Mutations in an antibody Fv modelled against Holliday junction resolvase

Target, Holliday junction resolvase: MTKSRAKGARAELEFAGLCFDNLGIKVERNLEQSRAGGHDLIGLVGWAPEVKARADIPGRSELLSMWAQTLDQANRASAKPVLAVKVNRRGWTIYVDLADLNDSWQRCKSWAAIEPEDFFQLVREGM

Starting Fv, with the heavy and light chains each numbered sequentially: VH: EVQLVESGGGLVQPGGSLRLSCAASGFTIDDYLMHWVRQAPGKGLEWVASIFRWNGRTSYADSVKGRFTISADTSKNTAYLQMNSLRAEDTAVYYCARQQVTLQKIGLDYWGQGTLVTVSS VL: DIQMTQSPSSLSASVGDRVTITCRASQSVYNYLAWYQQKPGKAPKLLIYSATNLQSGVPSRFSGSRSGTDFTLTISSLQPEDFATYYCQQFLPVKGKWGTFGQGTKVEIK

Folding the sequences together gives this model.
């Protein structure tokens, strides 16, 4: 396993831990799928999470690329997109579709950066 | 067929110890959150401890923290509650129960029949 | 800690009556709530999971609802076998602690 794959796998397991700690659910890697070279996370029903780990805050171009991948994955899964990015020494940032934060924003095409605890509150509210 | 069978209850003096067992069949305990819930005579239900063996996380009610230890043995498909420094207020029927670890089915869907612990001098 | 206040503590009703039992959470627990039935000398039985969903094998006269922090178990037409004590339980994972129960509601059939 390359260092990049190992870092990505550890980040996915850490995100799964956050899901258990905040939601009480089992989220696990789908090891039988490797679309785009990664594994889908399963168990967060209604959401299609994409997890990334980085040494430094990603630049705008890289973030746009990650978000595009997240949207494609969510569309294929018929689920809401969520991009979780862990940056060394800064923690997690969660990106969601602005339309998913408020019904009044259903026509918006933008995304929002939110804290993990706010994302988990959003999930709990939509149960 | 899902079954949970508790054992190990009995009479014990204050300050003593007991170990309760919850033998599971019809499912693998690693895939579920396993709980201990107790009920003092004539009283309501009180959550005691939980374990999710799959990720190793445990949790305890404040009333038992530091005295009780929940564990699981995958090879025996059995959860345990080690109870130390027992007090009179620990007298109860102890149930084990399981919980699915998904948002869609929040609740304790199967329970054992319970084992009585009496703490008395 | 999250407290569950259950009311009434007991009630008597006739066969065929509509019965409601309420649990109030001290803070939002979202839909992290279950309802149980317990008959004397028996283990509890799950009736309602995730606040509003009927467990398999439970009669359709049972239903659960939520309004904010208030949760209601309804028995639409009480039957003689519904004599029991009913409990709610919240499951919100807060600081590594799992669910607390309401104090219980004893239902007696006239």
């Amino acid at each position: 396993m390359t260092k990049s794959r190992a870092k990505g796998a550890r980040a996915e397991l850490e995100f799964a831990g956050l899901c258990f700690d905040n939601l009480g659910i089992k989220v696990e890697r789908n090891l039988e799928q490797s679309r785009a070279g990664g594994h889908d996370l399963i168990g967060l029903v209604g959401w299609a999470p994409e997890v990334k780990a980085r040494a430094d805050i990603p630049g705008r171009s890289e973030l746009l690329s990650m978000w595009a991948q997240t949207l494609d994955q969510a569309n294929r899964a018929s689920a809401k997109p969520v991009l979780a990015v862990k940056v060394n020494r800064r923690g997690w940032t969660i990106y969601v579709d602005l339309a998913d934060l408020n019904d009044s924003w259903q026509r918006c095409k933008s995304w929002a950066a939110i804290e993990p605890e706010d994302f988990f509150q959003l999930v709990r509210e939509g149960m | 067929e899902v079954q949970l069978v508790e054992s190990g209850g009995g009479l014990v003096q204050p300050g003593g110890s007991l170990r309760l067992s919850c033998a599971a069949s019809g499912f693998t305990i690693d895939d579920y959150l396993m709980h201990w819930v107790r009920q003092a005579p004539g009283k309501g239900l009180e959550w005691v401890a939980s374990i999710f063996r799959w990720n190793g996380r445990t949790s305890y009610a404040d009333s038992v923290k530091g005295r009780f230890t929940i564990s699981a043995d995958t090879s025996k498909n059995t959860a345990y509650l080690q109870m130390n420094s027992l007090r009179a207020e620990d007298t109860a029927v102890y149930y084990c129960a399981r919980q699915q670890v998904t948002l869609q089915k929040i609740g304790l869907d199967y329970w054992g029949q319970g084992t009585l612990v009496t703490v008395s001098s | 800690d999250i407290q569950m206040t259950q009311s009434p503590s007991s009630l008597s009703a006739s066969v065929g009556d509509r019965v409601t039992i309420t649990c109030r959470a001290s803070q939002s627990v979202y839909n992290y709530l279950a309802w149980y039935q317990q008959k004397p000398g028996k283990a509890p039985k799950l009736l309602i999971y995730s606040a509003t969903n009927l467990q398999s094998g439970v009669p359709s006269r049972f239903s659960g609802s939520r309004s904010g922090t208030d949760f209601t178990l309804t028995i639409s037409s009480l039957q003689p076998e519904d004599f029991a004590t009913y409990y709610c339980q919240q499951f919100l994972p807060v600081k590594g602690k799992w669910g607390t129960f309401g104090q219980g509601t004893k239902v007696e059939i006239k």

All structures and binding effects described here came from computational prediction of the complex and its interface, and none was measured.

1. Engineered into the starting Fv, the heavy T102Y mutation was predicted to preserve binding. In CDR-H3, T102 had only grazed target G24 and I25, and the tyrosine lay just as loosely against I25 and K26. The larger ring found no close packing, and the starting Fv remained the parent sequence.

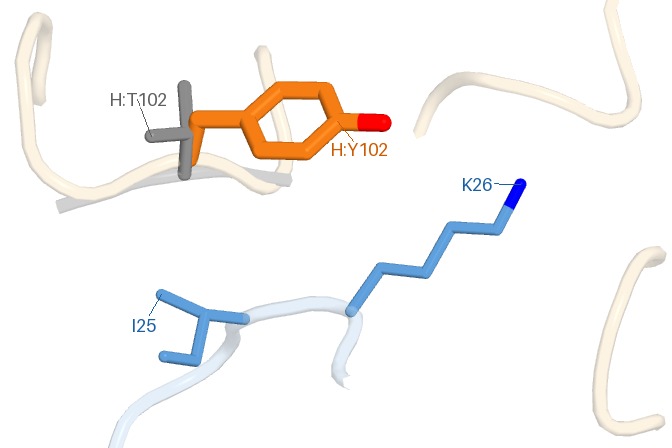
Heavy T102Y beside target I25 and K26, with the old side chain in gray, the new one in orange and target residues in blue. Each close-up shows one of several predicted models, with close polar atoms joined by dashes; the text counts only contacts that most of the models share.

2. The bottom line on light Y32R was much poorer predicted binding. The CDR-L1 tyrosine had hydrogen-bonded to the backbone of target L23 and packed against L23, R124 and M127. The mutant could not be placed reliably on the target, so its contacts were unknown. A flexible, positively charged side chain may have been ill suited to a partly hydrophobic site beside target R124. The mutation was discarded.

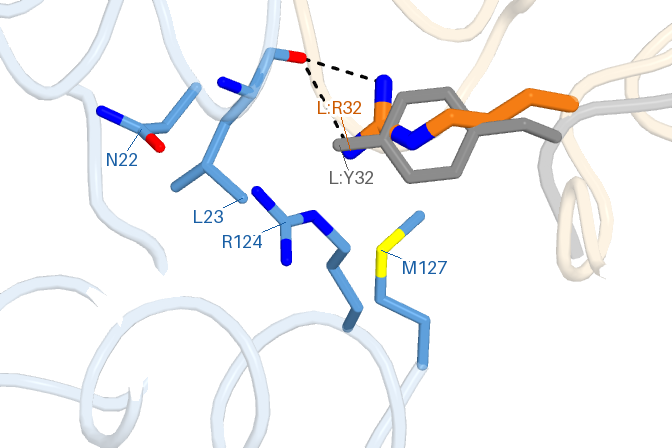
Light Y32R with target N22, L23, R124 and M127.

3. With heavy N55Y, the modelled association with the target seemed to improve. N55, in CDR-H2, had scarcely reached target F20. The tyrosine packed against A16 and F20 on a target helix and hydrogen-bonded to the backbone of V27 in the following loop. Its ring and hydroxyl thus appeared to satisfy a nonpolar surface and a backbone group together. This mutant became the parent sequence.

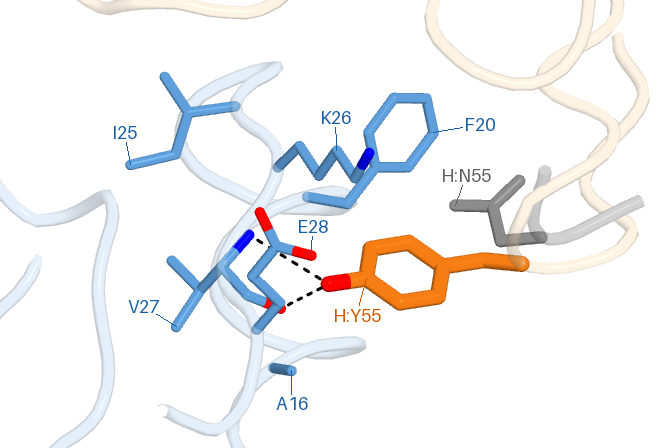
Heavy N55Y with target A16, F20, V27 and neighbouring residues.

4. As for heavy F52L, the Fv was predicted to bind worse than the parent sequence. F52, in CDR-H2, had packed against both F20 and K26 of the target, whereas leucine retained only F20. The broad aromatic ring was probably needed to span the two residues, and F52 was kept.

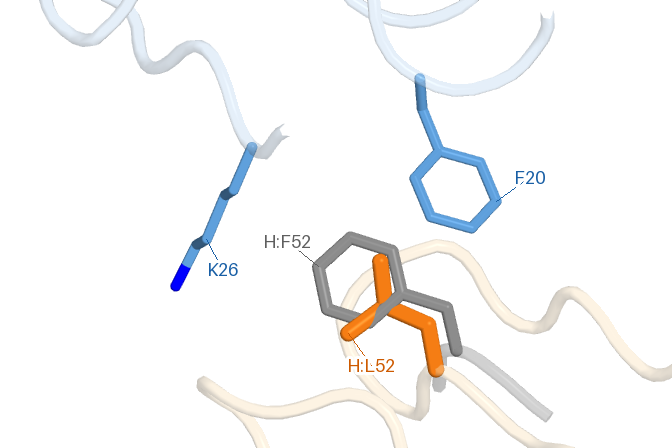
Heavy F52L with target F20 and K26.

5. Swapping in heavy L103I gave an Fv expected to bind much like the parent sequence. Leucine and isoleucine both packed against target I25 and M127 from this CDR-H3 position, which suggested that the branching of the aliphatic side chain mattered little. The mutation was not carried forward.

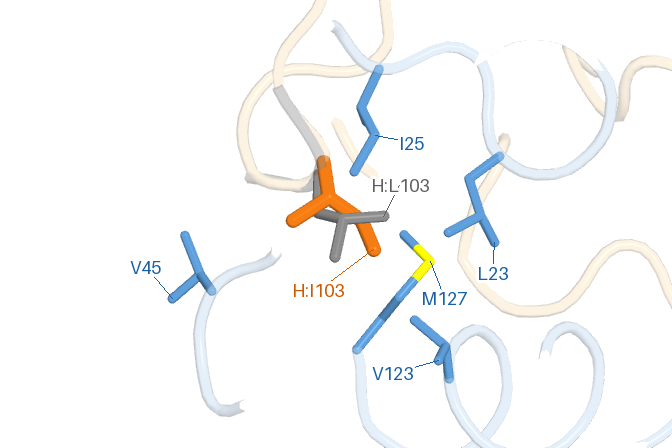
Heavy L103I with target I25, M127 and nearby hydrophobic residues.

6. For heavy V101H/light Y32M, the computed call was worse binding. In CDR-H3, V101 had packed against target I25 and K26 and formed a main-chain hydrogen bond with K26; histidine merely brushed G24, I25 and K26. Methionine at light 32 still packed against R124 and M127 but lost the hydrogen bond and packing with L23. Heavy L103 gained contact with target L23 and V123, while light P93 lost D21 and L23. This mutant alone could not apportion the decline between its mutations, and neither was kept.

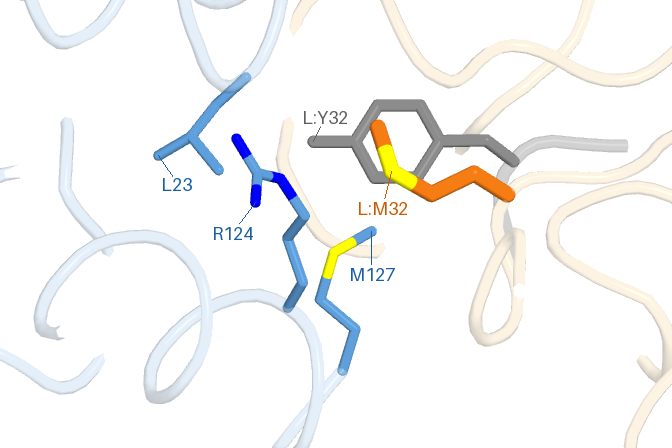
Light Y32M with target L23, R124 and M127.

7. Introduced into the parent sequence, heavy L33F/F52Y was predicted to loosen binding greatly. L33, in CDR-H1, and F52 had both rested on target F20, with F52 also meeting K26. No dependable binding geometry emerged for the mutant. Enlarging two side chains around the same target ring may have crowded it, although either mutation could have been responsible. Both were rejected.

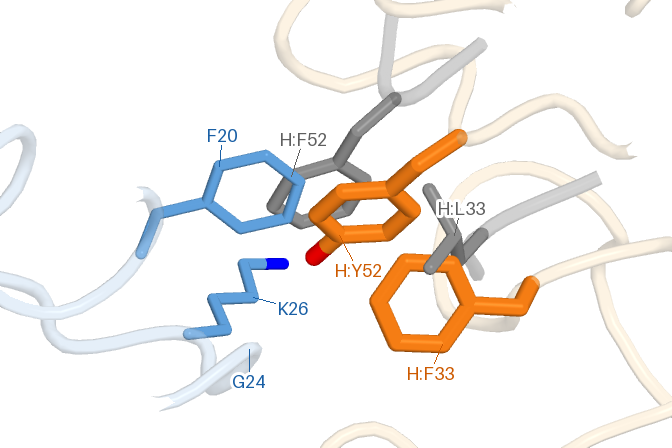
Heavy L33F/F52Y with target F20, G24 and K26.

8. The net result of heavy D31E was essentially unchanged predicted binding. D31, in CDR-H1, had formed a salt bridge with target K26, whereas the longer glutamate made only glancing contact with it. This particular bridge therefore seemed to contribute little, though the retained negative charge may have softened its loss. The parent sequence stayed as it was.

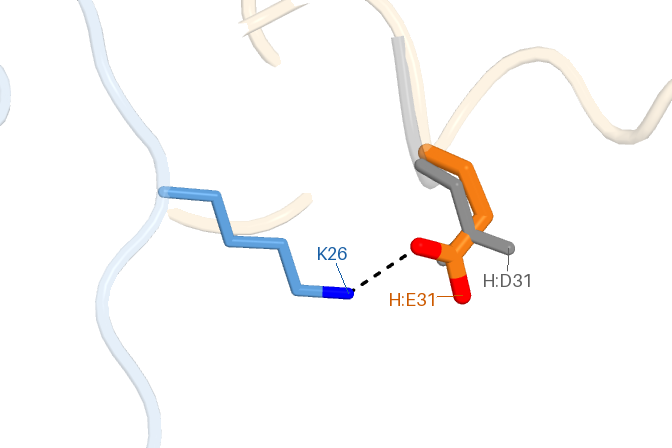
Heavy D31E with target K26.

9. With heavy V101H alone, the modelled association seemed to deteriorate. Histidine kept the main-chain hydrogen bond and packing with target K26 but lost valine's packing against I25, and light P93 lost contact with D21. Since the hydrogen bond survived, the likelier cause was a poorer side-chain fit, with a polar ring replacing a compact hydrophobic group beside I25. V101 was retained.

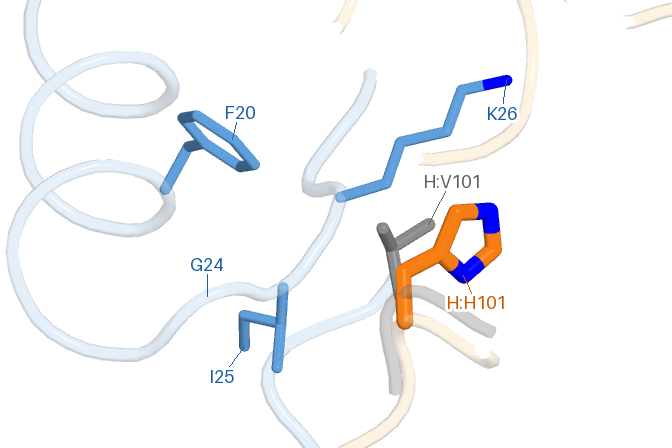
Heavy V101H with target F20, G24, I25 and K26.

10. As for heavy F52N/light Y32L, the Fv ended up with far worse predicted binding. Asparagine at heavy 52 kept contact with target F20 but lost K26, as leucine had. Leucine at light 32 packed only against M127, giving up R124 and both the packing and the hydrogen bond with L23. Heavy W54 gained F20 and heavy Y55 gained G17, while light P93 lost L23. Removing an aromatic contact from each chain plausibly accounted for the large decline, but the shares were unresolved. The pair was discarded.

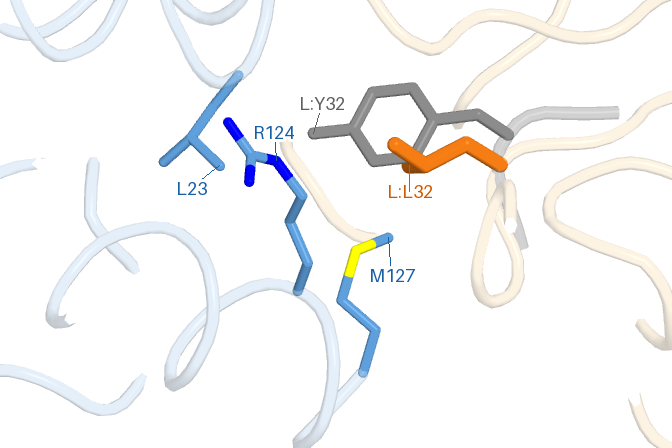
Light Y32L with target L23, R124 and M127.

11. Swapping in heavy W54N left the Fv predicted to bind about as well as the parent sequence. The CDR-H2 tryptophan had packed against target K26, which asparagine hardly reached. Neighbouring heavy Y55 took up packing against K26 and may have compensated. The large ring appeared dispensable, but the mutation offered no gain and was not kept.

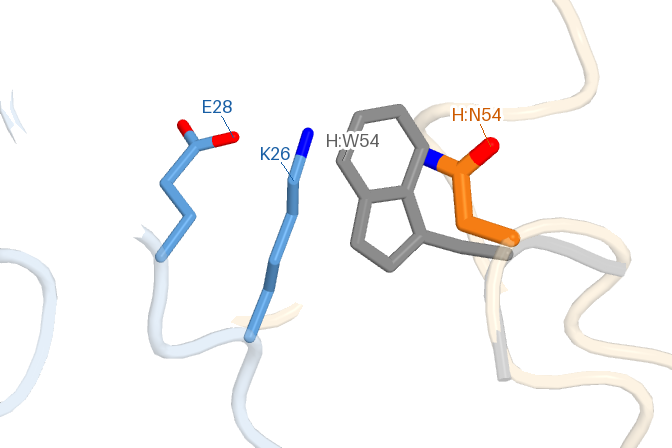
Heavy W54N with target K26 and E28.

12. For heavy W54F, the computed call was no appreciable difference in binding. Phenylalanine packed against target K26 as tryptophan had. Together with the asparagine mutant, this suggested that side-chain size mattered little at this position. The parent sequence was unchanged.

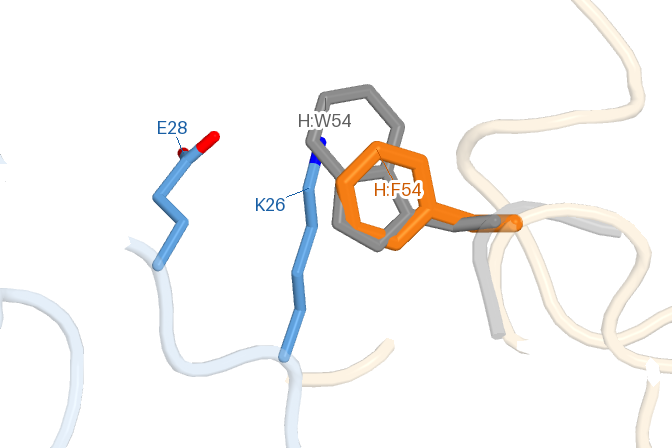
Heavy W54F with target K26 and E28.

13. Engineered into the parent sequence, the light Y32S mutation was predicted to loosen binding. Serine made only slight contact with target M127, losing the tyrosine's packing against L23, R124 and M127 and its hydrogen bond to the L23 backbone. Heavy Q104 gained contact with target V45, and light P93 lost D21. A hydroxyl evidently did not suffice without the ring to extend it and fill the site, so Y32 was kept.

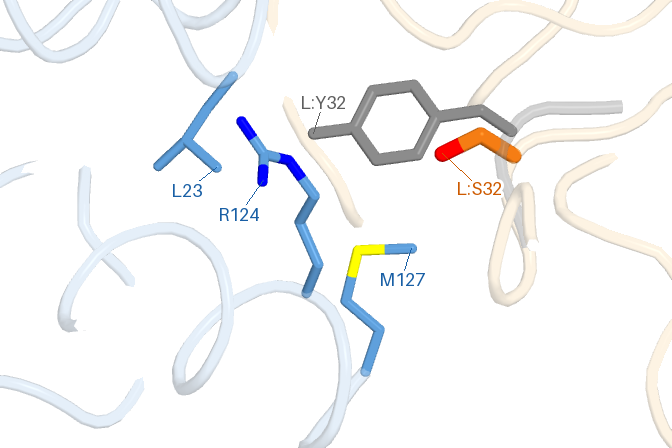
Light Y32S with target L23, R124 and M127.

14. The bottom line on heavy W54E/I106Y was improved predicted binding. Glutamate at heavy 54 kept the packing against target K26 and added a salt bridge to it, while heavy D31 lost its own bridge to that lysine. In CDR-H3, I106 had only skimmed target M127, whereas tyrosine packed against L23 and M127 and hydrogen-bonded to the L23 backbone. Elsewhere in the heavy chain, Y55 gained K26 but lost A16, and Q104 replaced L103 against I25. Both the new charge pairing and the added ring were plausible contributors, but neither was tested alone. The double mutant became the parent sequence.

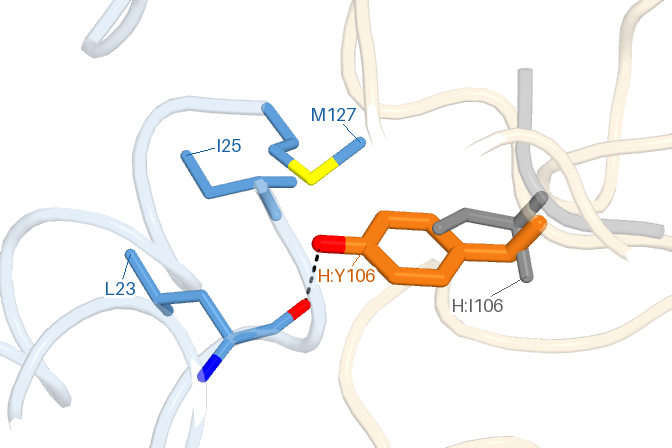
Heavy I106Y with target L23, I25 and M127.

15. With heavy R57N/light Y32V, the modelled association seemed to deteriorate sharply. R57, in CDR-H2, had packed against target F20 and formed a salt bridge with D21; the shorter, neutral asparagine kept only the packing. Light Y32, which in this parent sequence packed against R124 and M127 without bonding to L23, gave way to a valine that scarcely met M127. Heavy L103 regained I25 and M127, and heavy Q104 lost I25. Either the lost charge pair or the lost ring could have driven the decline, and both mutations were rejected.

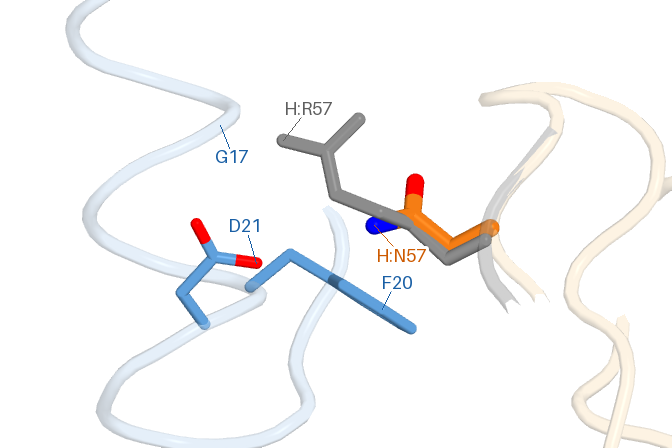
Heavy R57N with target G17, F20 and D21.

16. As for light P93R, the Fv was expected to bind about as well as before. The CDR-L3 proline had packed against target N22, whereas arginine lay only loosely near F20 and D21. It formed no salt bridge with D21, suggesting that proximity to an acidic residue was not enough to make the charge useful. P93 was retained.

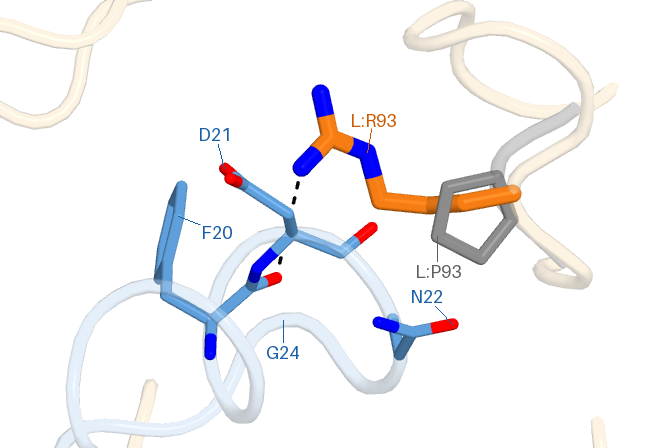
Light P93R with target F20, D21, N22 and G24.

17. Swapping in heavy L103Y made the Fv a stronger predicted binder. In this parent sequence L103 had no consistent contact with the target, whereas tyrosine packed against V45 in a target loop. Light Y32 also recovered its packing and backbone hydrogen bond with L23. Meanwhile, heavy Y106 lost its hydrogen bond to L23 and its packing against M127, and heavy Q104 lost I25. The gain may have reflected the longer reach of the ring, the restored contacts of light Y32, or both. The mutation was kept.

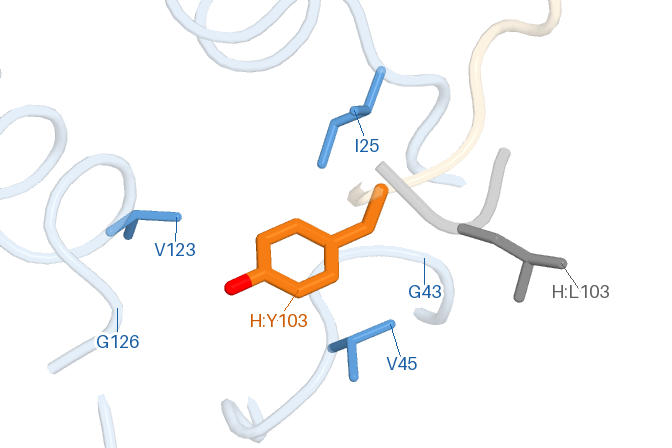
Heavy L103Y with target V45 and the surrounding I25, G43, V123 and G126.

The best design carried heavy W54E/N55Y/L103Y/I106Y and an unchanged light chain. Its interface was modelled with confidence, and it was predicted to bind far better than the starting Fv.

Final sequence: VH: EVQLVESGGGLVQPGGSLRLSCAASGFTIDDYLMHWVRQAPGKGLEWVASIFREYGRTSYADSVKGRFTISADTSKNTAYLQMNSLRAEDTAVYYCARQQVTYQKYGLDYWGQGTLVTVSS VL: DIQMTQSPSSLSASVGDRVTITCRASQSVYNYLAWYQQKPGKAPKLLIYSATNLQSGVPSRFSGSRSGTDFTLTISSLQPEDFATYYCQQFLPVKGKWGTFGQGTKVEIK

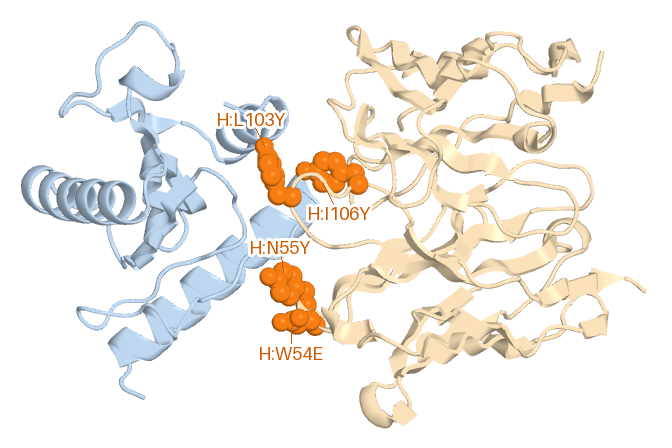
The final complex, with the target in pale blue, the Fv in pale orange and the side chains that differ from the start as orange spheres.

Overall, the predictions favored a binder that enclosed target F20 and engaged the adjoining stretch from L23 to V27. Heavy L33, F52, Y55 and R57 and light W98 packed around F20. Phenylalanine suited heavy 52, where it spanned F20 and K26, and tyrosine suited heavy 55, where it also bonded to the V27 backbone. A compact hydrophobic residue at heavy 101 lay against I25 while its main chain paired with K26. Tyrosine was preferred at light 32, against L23 and R124, and at heavy 103, against V45, with light Y30 covering R124 and E125.

Opposite charges met target D21 through heavy R57 and target K26 through heavy E54, although neither salt bridge was tested in isolation. Heavy Y106 likewise entered only as part of a pair and later lost some of its contacts, so its contribution remained uncertain.

The predictions disfavored replacing light Y32 with a small or positively charged residue, removing the ring at heavy 52, placing histidine at heavy 101, and enlarging heavy 33 and 52 together. Conservative exchanges at heavy 31, 54 and 103 brought no predicted gain, nor did larger side chains at heavy 102 and light 93 that met the target only loosely.